The starting design is a nanobody of 123 residues directed at YhbY, a ribosome assembly RNA-binding protein from Bacilli.

Target sequence: MLINKQKKAIKKAAHHEKAILQIGKNGLKDELMEQIDQALEKRELVKISVLQNAGIETDQALEAIDQTLAPQFVYSIGHTIVLYRTSSEEKNQKLSKEIRALKNKGV

Starting design: EVQLVESGGGLVQAGGSLRLFCAASGFTFSISIMAWLRQAPGKRREWVATILGNGRAIYADSVKDRFTISRDNAKNTVSLQMNSLKPEDTAIYFCARKTLYTLDTSVESFDYWGQGTQVTVSS

The structures here are modeled, and every effect on binding is a prediction drawn from them, not a measurement. Residues are numbered sequentially along each chain, without an antibody numbering scheme.

All three binding loops meet the target. In CDR1, T28 hydrogen bonds to target E34, and I31 rests against helical residues. In CDR2, L52, N54 and R56 gather around target Q67. In CDR3, R97 forms a salt bridge with target D30, while the backbones of T99 and Y101 hydrogen bond to those of target D30 and L28. This design is the first baseline, the best design so far, from which a variant is made and against which it is judged.

Variant 1 is I31M+L52I+L100W. In the baseline, I31 touches target M33, E34 and T68, L52 touches target Q67, and L100 touches target G27. Carrying these substitutions, the binder is predicted to attach less firmly, and they are dropped. No reliable pose emerges, so the contacts cannot show which is responsible.

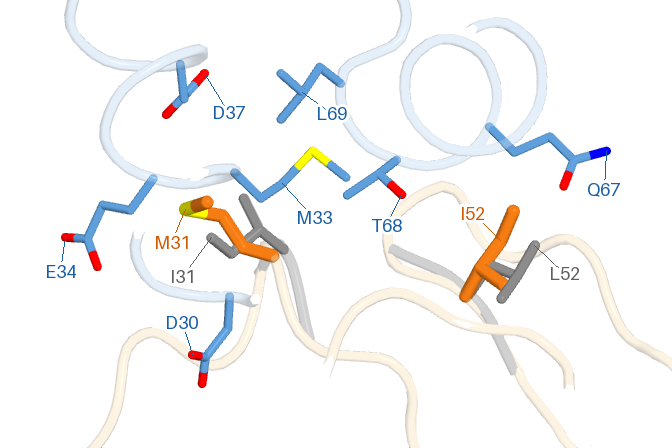
I31M+L52I overlaid on the baseline pose near target M33, E34, Q67 and T68, with old side chains gray, new ones orange and target residues blue. In every panel, a dashed line is a polar contact in that particular model; only those that persist from model to model count as bonds in the text.

Variant 2 is R56H+T99E. R56 forms a salt bridge with target E63 and a hydrogen bond with target Q67, and T99 lies against target D30. The computed effect on binding is unfavorable, and the baseline stands. The binder's placement is uncertain, but histidine may be a poor partner for the salt bridge, and glutamate may be repelled by target D30.

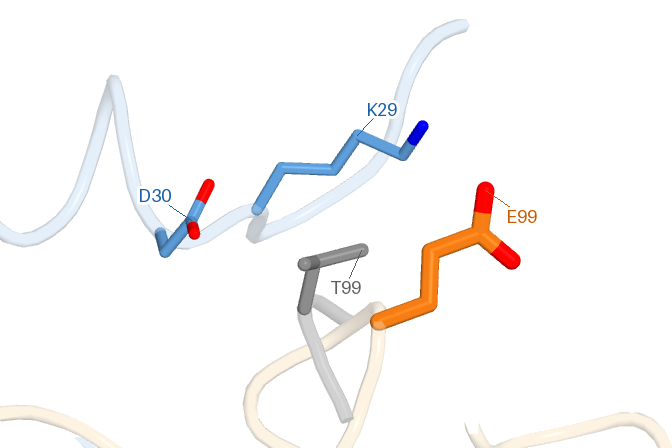
T99E overlaid on the baseline pose beside target K29 and D30.

Variant 3, L52T+R56G, shortens two side chains that touch target Q67, including the arginine paired with target E63. It is expected to weaken binding and is set aside. The model settles on no clear arrangement. Lost contact or extra loop flexibility from glycine could contribute.

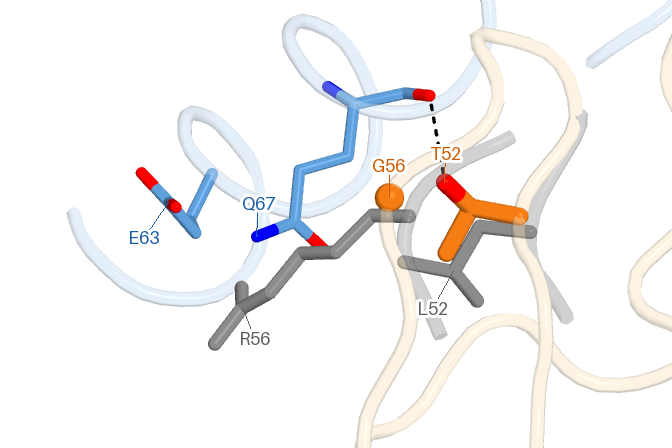
L52T+R56G beside target E63 and Q67.

Variant 4 is I31F+T99E+Y101K. I31 sits on the target helices and T99 on target D30, while Y101 spreads across target L28, K29, D30, M33 and T68. The predicted consequence is weakened binding, so nothing is kept. There is no dependable pose to inspect, though trading a broad aromatic ring for a charged, flexible chain is one plausible cost.

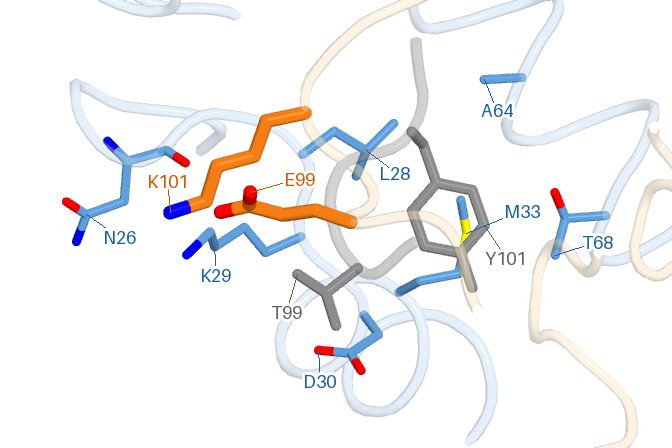
T99E+Y101K overlaid on the baseline pose near target L28, K29, D30, M33 and T68.

Variant 5, T99Y+L100D, changes the neighbors that touch target D30 and G27. In the model it looks like a worse binder than the baseline, which stays. Its position is unresolved. Tyrosine might crowd the backbone pairing, or aspartate might sit poorly near the target's backbone carbonyls.

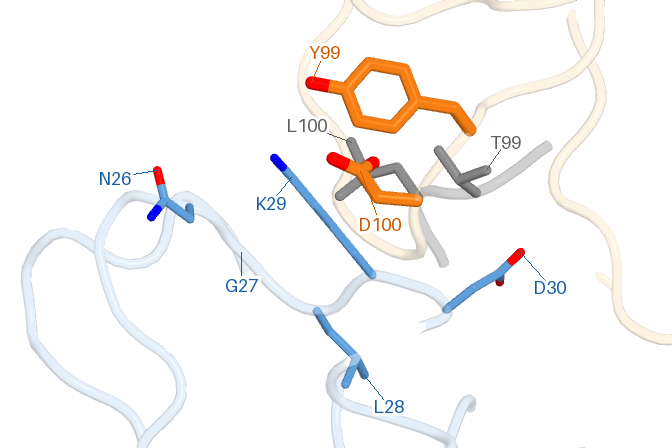
T99Y+L100D along target residues N26 to D30.

Variant 6 makes the single substitution L100Q, at the leucine resting on target G27. With it, the binder is predicted to attach less firmly, and the baseline is unchanged. No trustworthy pose results. In this background, the leucine's nonpolar contact may help seat the loop.

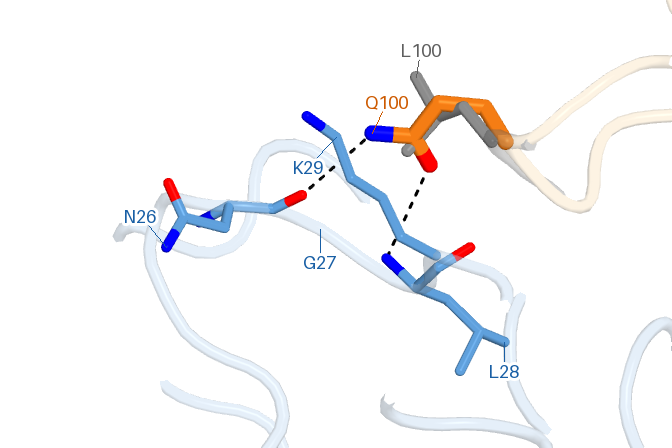
L100Q beside target N26, G27, L28 and K29.

Variant 7 is G53A+L100Q+L103F. G53 only grazes target Q67, L100 lies on target G27, and L103 has no consistent partner. For binding to the target, the prediction is favorable, and all three substitutions enter the baseline.

A53 now meets target T68, Q100 retains the contact with target G27, and F103 lies against target E63 and A64. N54 and R56 lose their hydrogen bonds to target Q67. Because L100Q alone is unfavorable, the gain probably comes from A53, F103 or both, whose added nonpolar contact with the helix may outweigh the lost bonds.

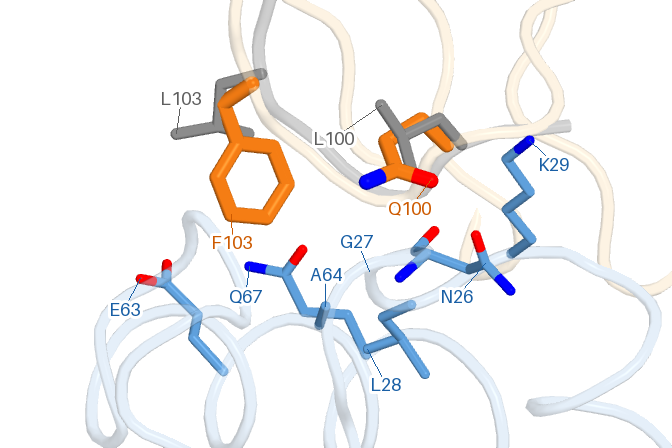
L100Q+L103F with target residues N26 to K29, E63, A64 and Q67.

Variant 8, I31F+Y101K, replaces two residues that both touch target M33 and T68. It is expected to weaken binding greatly and is discarded. The model cannot place the binder with confidence. As in variant 4, loss of the tyrosine ring is a reasonable suspect, although this pair does not isolate it.

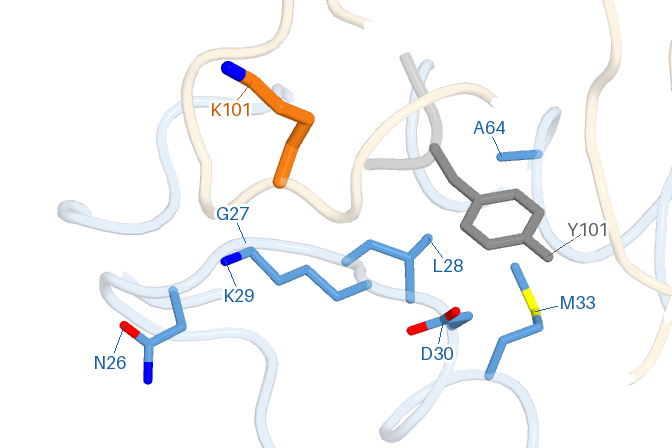
Y101K overlaid on the baseline pose near target L28, K29, D30 and M33.

Variant 9 is T28N, at the threonine that hydrogen bonds to target E34. The modeled consequence is roughly preserved binding, and T28 stays. Asparagine makes the same bond, suggesting that either small polar donor serves. The salt bridge from R56 to target E63 disappears without evident cost.

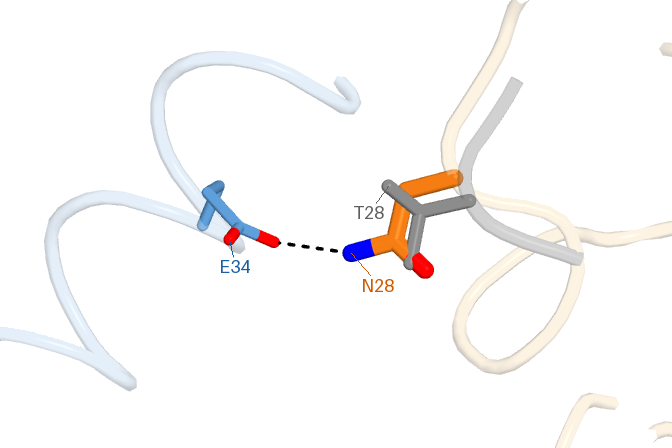
T28N beside target E34.

Variant 10 is N54S+T99S+Y101L. N54 touches target Q67, while T99 and Y101 pair with the target backbone and pack around it. This variant looks, by prediction, like a much worse binder than the baseline and is not retained. No clear pose is available. All three side chains shrink, so lost packing is a possible cause.

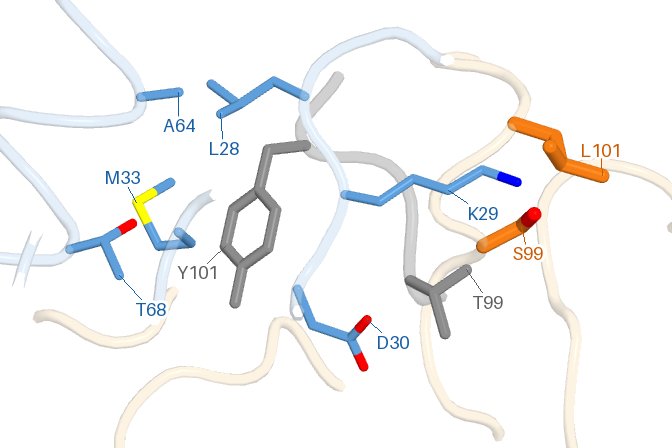
T99S+Y101L overlaid on the baseline pose near target L28, D30, M33 and T68.

Variant 11, Y101M, changes only the tyrosine spanning target L28, K29, D30, M33 and T68. Carrying it, the binder is predicted to attach far less firmly, so Y101 remains. The pose is uncertain, but the loss belongs to this one position. Hydrophobicity alone appears insufficient: a flexible methionine probably cannot replace the flat, rigid ring and its hydroxyl.

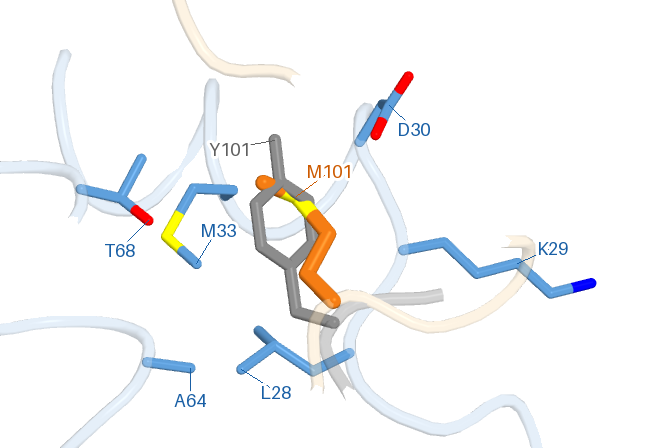
Y101M among target L28, K29, D30, M33, A64 and T68.

Variant 12 is R97Q, at the arginine that forms a salt bridge with target D30. Its computed effect is favorable, and Q97 joins the baseline. The glutamine makes only marginal contact with target D30. R56 also loses its salt bridge to target E63, and Q100 its contact with target G27. These losses do not explain the gain, though they illustrate that a modeled salt bridge need not be a net benefit.

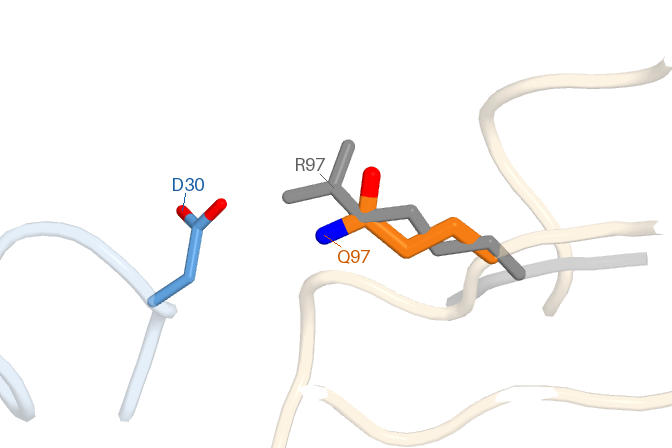
R97Q beside target D30.

Variant 13 is I31F+L52Y. I31 contacts target M33, E34 and T68, whereas L52 now only brushes target Q67. The pair is expected to leave binding about as it is, and neither is adopted. F31 gives up target M33, keeps target E34 and T68, and reaches target D37 and L69. Y52 remains peripheral. Phenylalanine is thus tolerated at position 31 in this setting, which points further toward Y101K as the difficulty in variant 8.

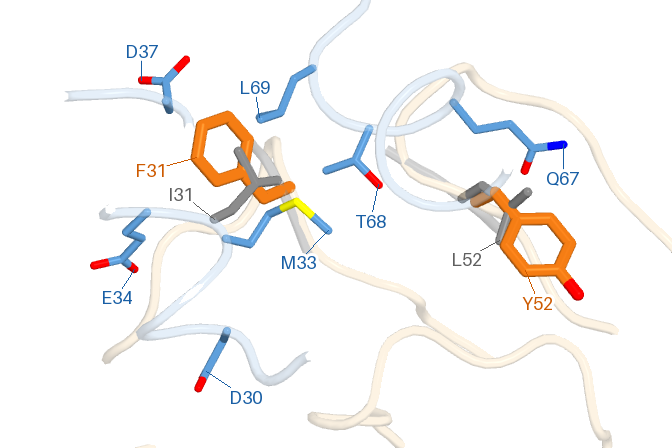
I31F+L52Y near target M33, E34, D37, Q67, T68 and L69.

Variant 14 is I31L+R56A. I31 again starts against target M33, E34 and T68, while R56 has only glancing contact with target E63 and Q67. The predicted consequence is strengthened binding, and both substitutions are carried forward.

L31 fits against target E34, D37, T68 and L69, and A56 has no lasting contact. Leucine may suit the surface between the helices, or removing a long, scarcely engaged charged side chain may help. F31 reaches the same residues in variant 13 without a gain, so those contacts alone do not settle the matter.

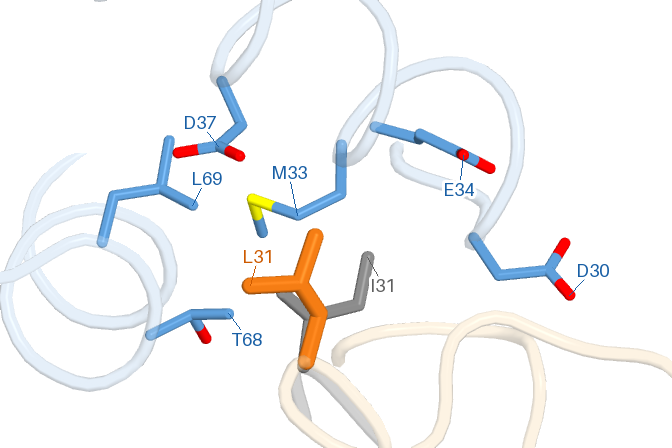
I31L among target M33, E34, D37, T68 and L69.

Variant 15 is N54H, at the asparagine lying against target Q67. The model makes it look like a worse binder than the baseline, so N54 stays. H54 only skims target Q67 and T68, while L31 loses contact with target L69 and F103 with target Q67. The larger ring may shift the binder enough to loosen packing elsewhere.

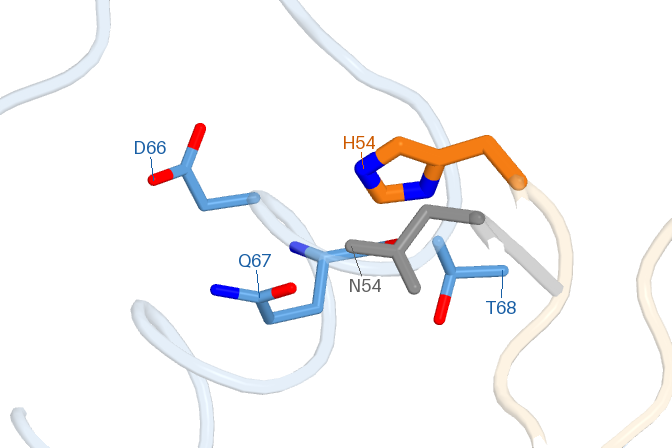
N54H beside target D66, Q67 and T68.

Variant 16, T99R+Y101H, alters the residues whose backbones pair with target D30 and L28. Carrying both, the binder is predicted to attach far less firmly, and the baseline holds.

Both backbone bonds survive. R99 gains a salt bridge to target E31, H101 hydrogen bonds to target D30 and T68, and Q97 also bonds to target D30. However, position 99 no longer packs against target D30, nor position 101 against target D30 and T68, and L31 loses target L69. The new polar bonds, which must compete with water, probably fail to repay the lost packing.

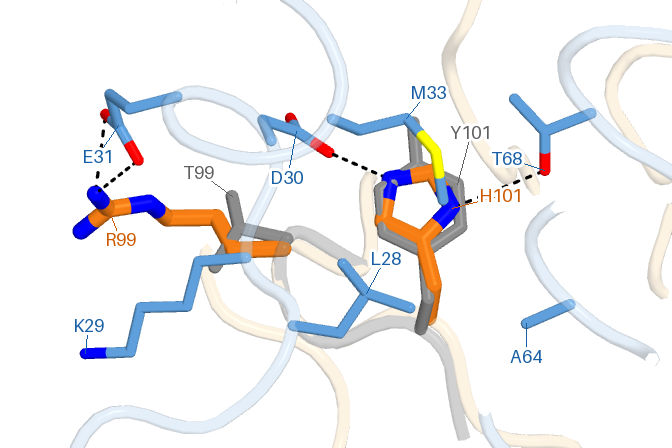
T99R+Y101H near target L28, D30, E31, M33 and T68.

The best design overall is variant 14, which differs from the start by I31L+G53A+R56A+R97Q+L100Q+L103F. It is predicted to bind far better than the starting design, with moderate confidence in the modeled interface.

Final design: EVQLVESGGGLVQAGGSLRLFCAASGFTFSLSIMAWLRQAPGKRREWVATILANGAAIYADSVKDRFTISRDNAKNTVSLQMNSLKPEDTAIYFCAQKTQYTFDTSVESFDYWGQGTQVTVSS

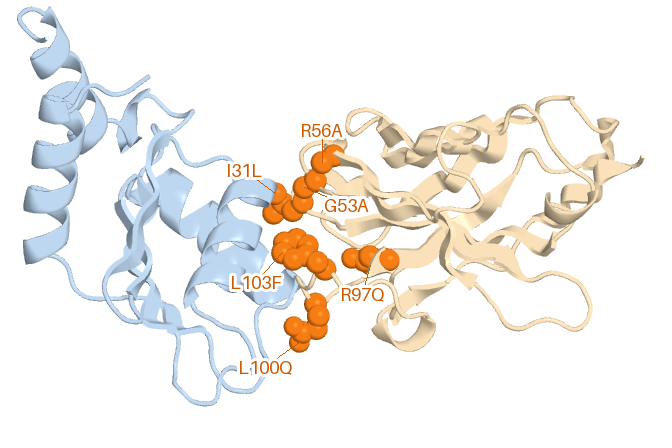
The whole final complex, with the target pale blue, the binder pale orange and side chains that differ from the start as orange spheres.

The predictions favor a binder whose CDR3 pairs with the backbone of target L28 and D30, with tyrosine at position 101 reaching across to target M33 and T68. Every variant replacing that tyrosine fares worse. Threonine is the safest choice at 99, although it is never changed alone. Q100 ends up hydrogen bonded to the backbone of target N26 and L28 and resting on target K29, but it is unfavorable as a lone change to the starting design.

Around this center, the favored design covers the target helices with nonpolar side chains: leucine at 31 against target E34, D37, T68 and L69, alanine at 53 against target T68, and phenylalanine at 103 against target E63, A64 and Q67. Each arrives with other substitutions, so its individual worth is uncertain. A small hydrogen bond donor suits position 28, and asparagine is preferred to histidine at 54.

Although the site has several acidic residues, the predictions do not call for salt bridges. Glutamine is preferred to arginine at 97, and the best design has alanine at 56, though variants containing glycine or histidine there fare worse. They argue chiefly against giving up the tyrosine ring or trading close packing for additional polar bonds.